# Nanobody variants against an anti-sigma factor antagonist

The target is an anti-sigma factor antagonist from Mycobacteriales, possibly a single domain of it.

Target sequence: MSVAENSTDSFRVDTELQNGAAILTVVGELDLATAPILQDAVDAVRGEATEALVVDLTGVEFLASAGMTVLVQSHQSVPDGVVFSVVATGAATARPLQLVGLDETFPIHASRQDALAATGDARRSDFA

Starting nanobody, numbered sequentially along the chain: EVQLVESGGGVVQPGGSLRLSCAASGFTLSDYNLNWYRQAAGIERELIASIIFGLLLQYVDSVKGRFTISRDNSENTMYLQMNSLRAEDTGLYYCAARALDPFVPGSRRRYWGQGTLVTVSS

This is the structural model for those sequences.
Amino acid sequence: MSVAENSTDSFRVDTELQNGAAILTVVGELDLATAPILQDAVDAVRGEATEALVVDLTGVEFLASAGMTVLVQSHQSVPDGVVFSVVATGAATARPLQLVGLDETFPIHASRQDALAATGDARRSDFA
Amino acid sequence: EVQLVESGGGVVQPGGSLRLSCAASGFTLSDYNLNWYRQAAGIERELIASIIFGLLLQYVDSVKGRFTISRDNSENTMYLQMNSLRAEDTGLYYCAARALDPFVPGSRRRYWGQGTLVTVSS
């Protein structure tokens, strides 16, 4: 069935659930060949992410447009009340996301802690 | 020269409609992510609608169901159809384009229009 461990030899997605947040940690190169693996992982946890869905890209060494497409689609697919955000730093991930303007589509944070802390503020803004 | 030019702003009554246009010259819109922003007086500019990667539509909650972003590649123009307008929609509306290729030179990475004013008042 799929990617029971959501991985290949050099690419994987690790899942954690924490206080209603689903945290997907992505390791390796996120490109056309691997983007479906991330999509499957998002689909598998979306029903369990009651507060937030966080995609942590700090372990990603290369981010292609196919990976960015999965991030946008994941943002659009979360239920009302669930905050989507991305953790990314550095030239391989945060910079390309900022240069194409996706930092204005969904929050991009420097750490998981920042992403989780911002979930409360973002949910209040959405409902205010 | 390269530019984005908005048009279609004006004064409209609450509940009315306006269609904003944003014509691009000197570059091809289909190579760009497309955005509309609005700015009320004294407030930071707010992203309100986007076409991402040529096909994914995004809206902020305050405009969902009332506003529709679209484009016509043959006319190199994007649009914002605004229906059921409210007083809080009053502001200066900007179109913008962000290159799909993050590695283009900075001068081609992002373009802004000059803005068109929308006033919703009775």

Every structure and binding outcome here comes from prediction, with no measurement behind it.

## The CDR3 and CDR2 loops

What happens with P to I at binder position 102, where the CDR3 proline rests against the target's P96, L99 and V100?

The variant comes out behind the starting design in the prediction. It cannot be placed reliably on the target, so its contacts offer no explanation.

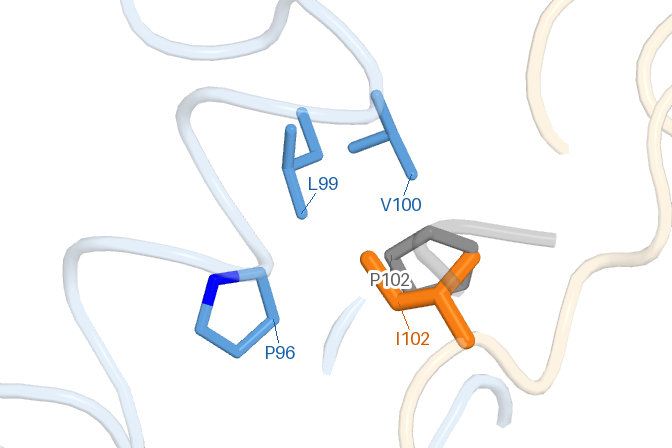
P to I at position 102, with the old side chain in gray, the new one in orange and target residues P96, L99 and V100 in blue. Only one of the repeated predictions is pictured each time, with dashes for its possible hydrogen bonds; the description keeps to bonds found in a majority of the models.

In CDR2, F53 lies against the target's M68, T69 and L102. How does F to N at position 53 fare?

Predicted affinity falls, and no dependable binding geometry emerges. A small polar amide is probably a poor partner for methionine and leucine.

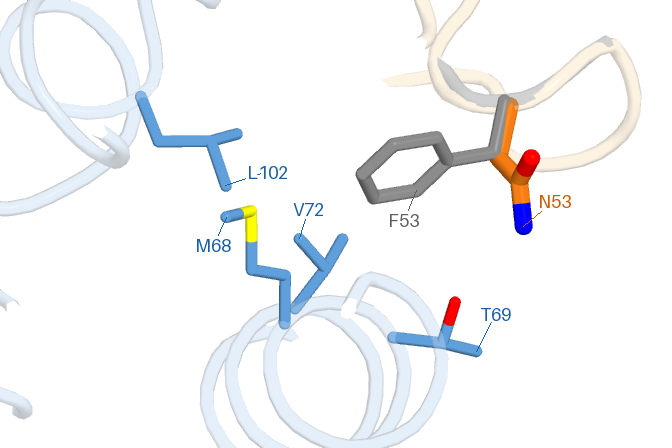
F to N at position 53, overlaid on the earlier pose, with target M68, T69, V72 and L102.

What does R to Y at position 109 do, given that this CDR3 arginine touches target L99?

It is predicted to destabilize the complex. The tyrosine's contacts are uncertain, but a rigid ring may not follow the surface as a long, flexible arginine can.

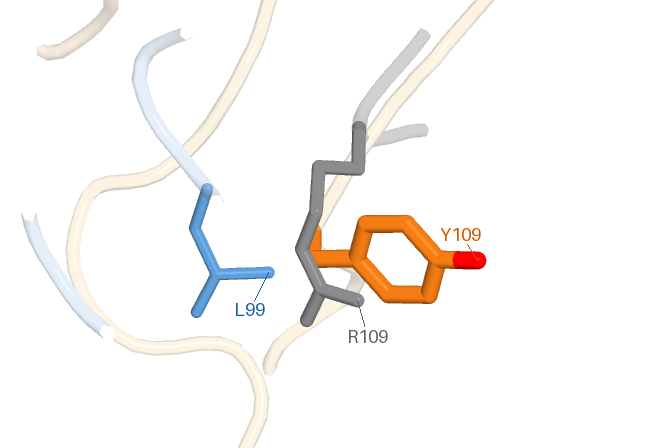
R to Y at position 109, beside target L99.

Back at the proline that meets target P96, L99 and V100, what comes of P to F at position 102?

The modelled interface deteriorates, leaving the starting design as the running best. With no trustworthy placement, crowding by the large ring is only a guess.

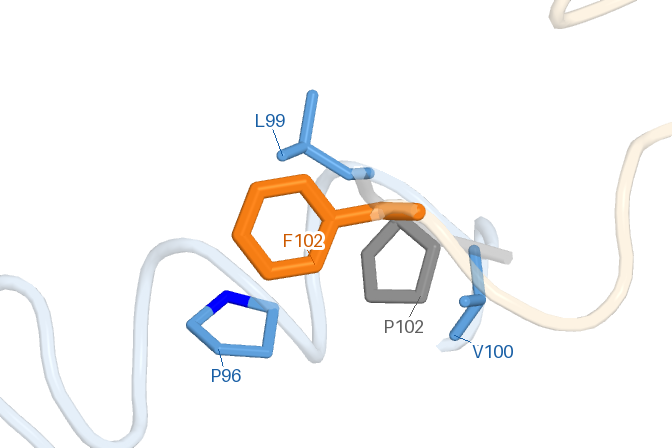
P to F at position 102, with target P96, L99 and V100.

L56 in CDR2 contacts the target's V72 and Q73. What is the effect of L to F at position 56?

Predicted affinity rises sharply, and this variant becomes the running best. F56 keeps both contacts and adds target T69 and Q76, while binder F53 gains target V72 and binder I52 loses target L102. The broader ring probably covers more of this helix face, spanning successive turns.

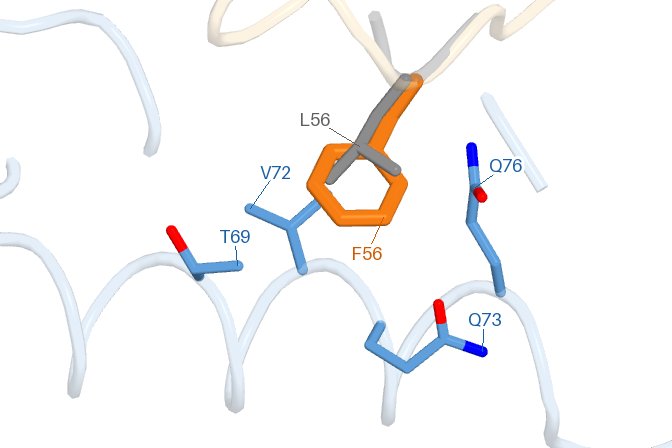
L to F at position 56, with target T69, V72, Q73 and Q76.

What follows from Y to F at position 59 together with R to V at position 109? Binder Y59 has no steady target contact, while R109 touches target L99 and sits near the target's similarly charged R95.

The pair comes out far behind in the prediction. Neither new residue holds a contact, although binder I52, P102 and F103 pick up target L102, M68 and F62, respectively. Losing the reach to L99 may outweigh any relief of charge repulsion, but the two mutations cannot be judged separately.

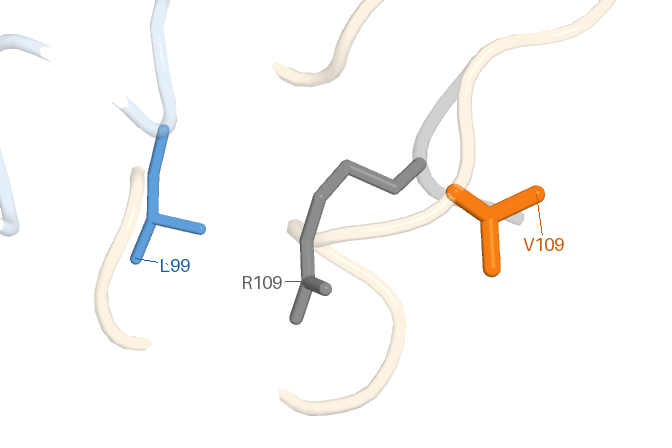
R to V at position 109, beside target L99.

## CDR2 and the helix it faces

Binder F53 now nestles among target M68, T69, V72 and L102. How does F to I at position 53 compare?

The modelled interface deteriorates badly, and the binder has no reliable placement. Isoleucine is also hydrophobic, which suggests that size and shape matter here too.

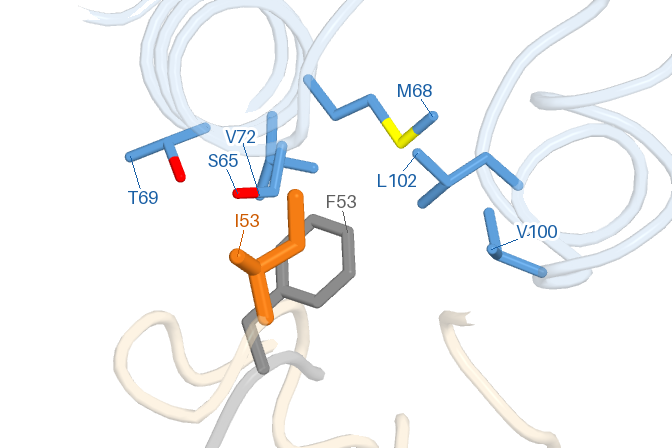
F to I at position 53, with target residues including M68, T69, V72 and L102.

And what of F to V at position 53, with the same target neighbours?

Predicted affinity falls steeply. The new contacts are uncertain, but a short, branched valine probably leaves much of the ring's space empty.

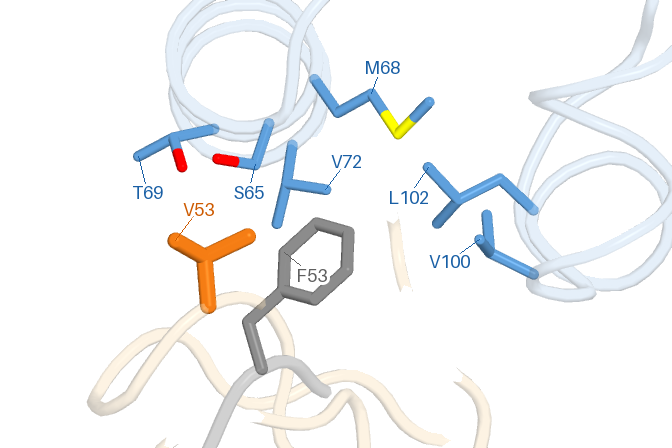
F to V at position 53, with target residues including M68, T69, V72 and L102.

Q58 in CDR2 only grazes the target's H75, Q76 and T105 in the running best. What does Q to L at position 58 bring?

The variant comes out far ahead in the prediction, so L58 joins F56 in the running best. Leucine settles against target Q76 and against F127 and A128 at the end of the target chain. Binder I52 loses target T105, while target Q76 loses its contact with binder F56 and its hydrogen bond to the backbone of binder L57. Nonpolar packing with the target's tail seems to more than repay these losses.

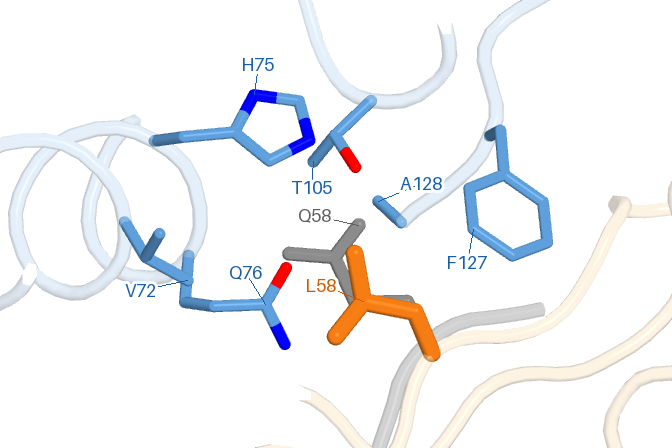
Q to L at position 58, with target residues including H75, Q76, F127 and A128.

How does the complex respond to F to R at position 53, replacing the ring that meets target M68, T69, V72 and L102?

The mutation is predicted to destabilize it greatly, and no convincing arrangement emerges. Arginine has bulk, but burying its charge among mostly nonpolar side chains is likely costly.

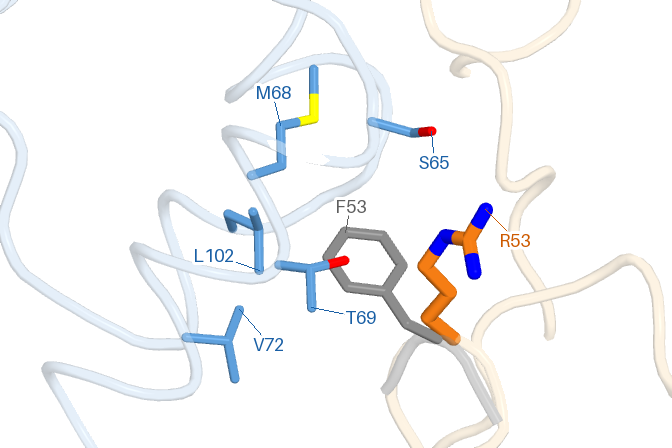
F to R at position 53, overlaid on the earlier pose, with target S65, M68, T69, V72 and L102.

Binder L58 touches target Q76, F127 and A128, and binder R109 touches target L99. What results from L to M at position 58 plus R to I at position 109?

Predicted affinity falls a long way. The modelled complex is too uncertain to show why, and either mutation or both could be responsible.

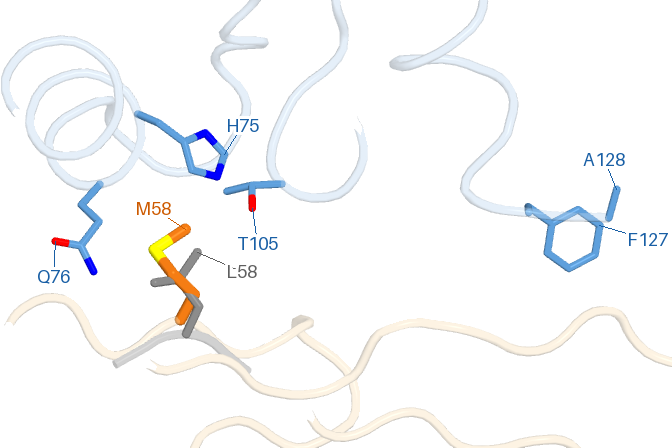
L to M at position 58, with target H75, Q76, T105, F127 and A128.

What about F to D at position 53, again facing target M68, T69, V72 and L102?

This variant lands far behind in the prediction, without a dependable placement. Aspartate probably both underfills the site and pays heavily for shedding the water around its charge.

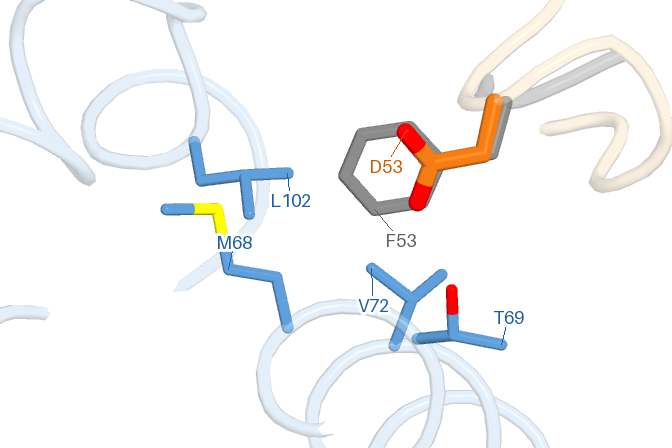
F to D at position 53, overlaid on the earlier pose, with target M68, T69, V72 and L102.

## CDR3 and the far end of CDR2

The binder's R98 forms a salt bridge with target E104, hydrogen-bonds to the backbone of target Q98 and lies along target V100 and G101. What happens with R to W at position 98?

The modelled interface deteriorates severely. Where the tryptophan sits is unclear, but it cannot form a salt bridge, and its rigid ring probably cannot reproduce the other interactions.

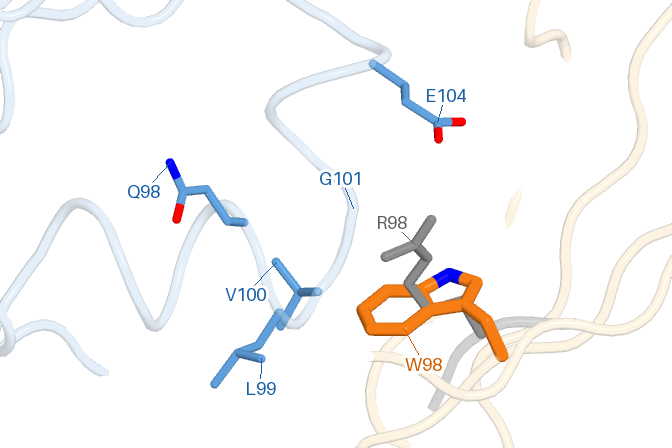
R to W at binder position 98, with target Q98, L99, V100, G101 and E104.

How does L to S at position 57 fare alongside R to T at position 110? Binder L57 brushes target Q76, and binder R110 makes a salt bridge with target E104.

Predicted affinity falls. S57 still brushes Q76, but T110 holds no contact. Binder R98 loses its hydrogen bond to target Q98 and binder R109 loses target L99, while binder F103 gains target P96. The missing salt bridge is a plausible cause, though no variant isolates it.

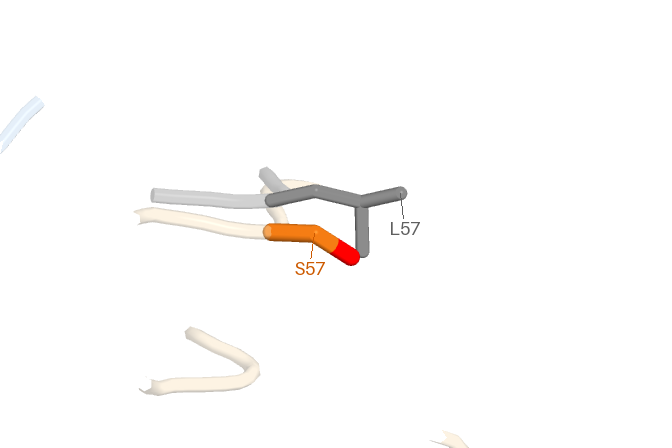
L to S at position 57, with no target residue near enough to draw.

What is the effect of R to S at position 109, where the arginine leans on target L99?

The mutation is predicted to destabilize the complex. Serine makes no lasting contact, although a salt bridge appears elsewhere between binder D61 and target R124. The side chain is probably too short to reach L99.

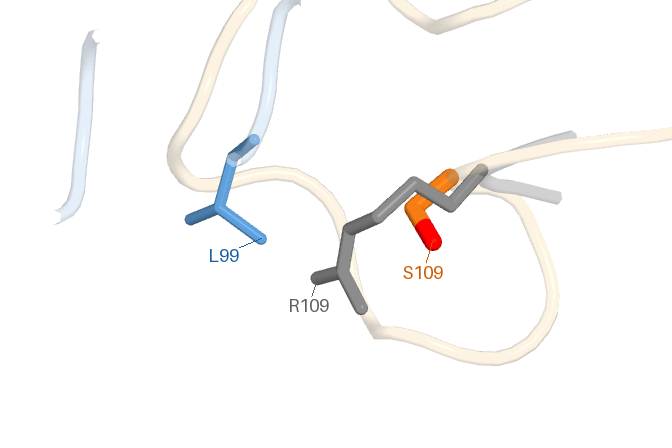
R to S at position 109, beside target L99.

Binder L58 meets target Q76, F127 and A128, and binder Y59 now shares a backbone hydrogen bond with A128. What comes of L to S at position 58 with Y to M at position 59?

The variant comes out far behind in the prediction. S58 only skims Q76 and M59 has no steady partner, although binder F56 and L57 regain their interactions with Q76. Releasing the target's tail is the likely cost, with each mutation's share unknown.

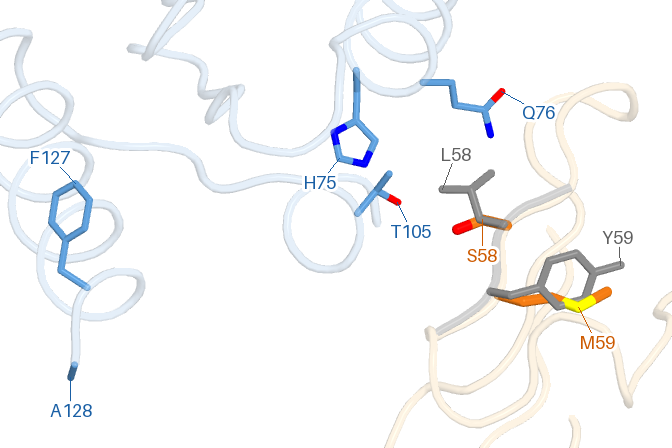
L to S at position 58 and Y to M at position 59, with target residues including Q76, F127 and A128.

In CDR3, L100 lightly touches target V100, while P102 rests on target P96, L99 and V100. What do L to I at position 100 and P to I at position 102 do together?

The modelled interface improves, and both mutations enter the running best. I100 remains in light contact with V100, I102 keeps P96 and L99, and binder R109 gains a hydrogen bond to the backbone of target L99. Isoleucine at 102 came out behind when tried alone in the starting design, so its effect appears to depend on context, whether I100 or the changes in CDR2.

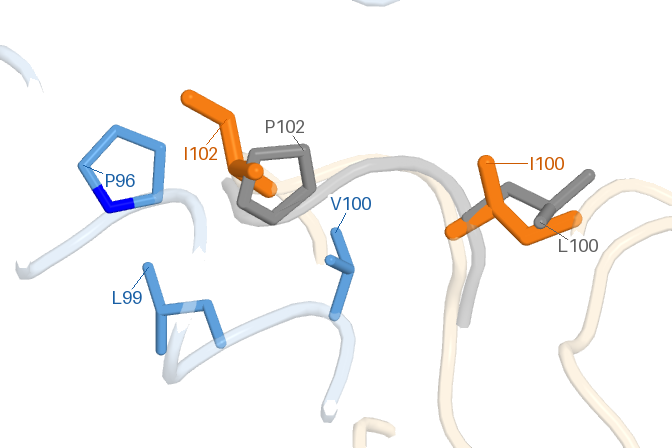
P to I at position 102 and L to I at position 100, with target P96, L99 and V100.

## The whole interface

The best design overall carries F56, L58, I100 and I102. It comes out far ahead of the start in the prediction, with a confidently modelled interface.

Final sequence: EVQLVESGGGVVQPGGSLRLSCAASGFTLSDYNLNWYRQAAGIERELIASIIFGLFLLYVDSVKGRFTISRDNSENTMYLQMNSLRAEDTGLYYCAARAIDIFVPGSRRRYWGQGTLVTVSS

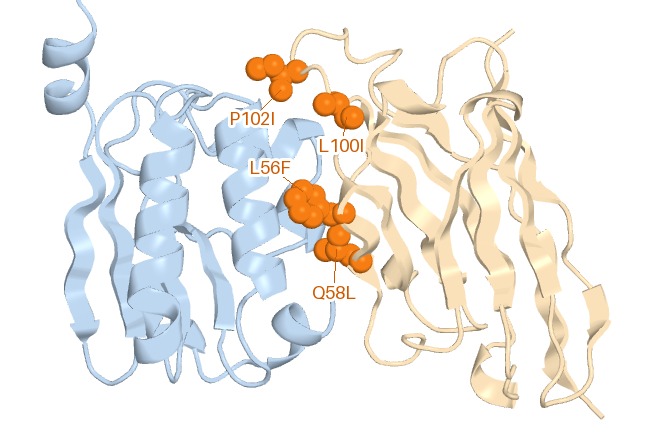
The final complex, with the target in pale blue, the binder in pale orange and side chains that differ from the start as orange spheres.

In CDR2, the predictions favor phenylalanine at 53 for the patch formed by target M68, T69, V72, V100 and L102, and another at 56 along target T69, V72 and Q73. Leucine at 58 suits the target's F127 and A128, with the binder backbone at 59 and 61 hydrogen-bonding to the same tail.

In CDR3, they favor arginines at 98 and 110 paired with target E104, and arginine at 109 reaching target L99. Isoleucines at 100 and 102 are supported only as a pair, in the presence of F56 and L58.

The predictions argue against smaller or charged side chains at binder position 53, tryptophan at 98, phenylalanine at 102, and short or aromatic replacements at 109. Changes that release the target's tail or give up a salt bridge to E104 are also disfavored.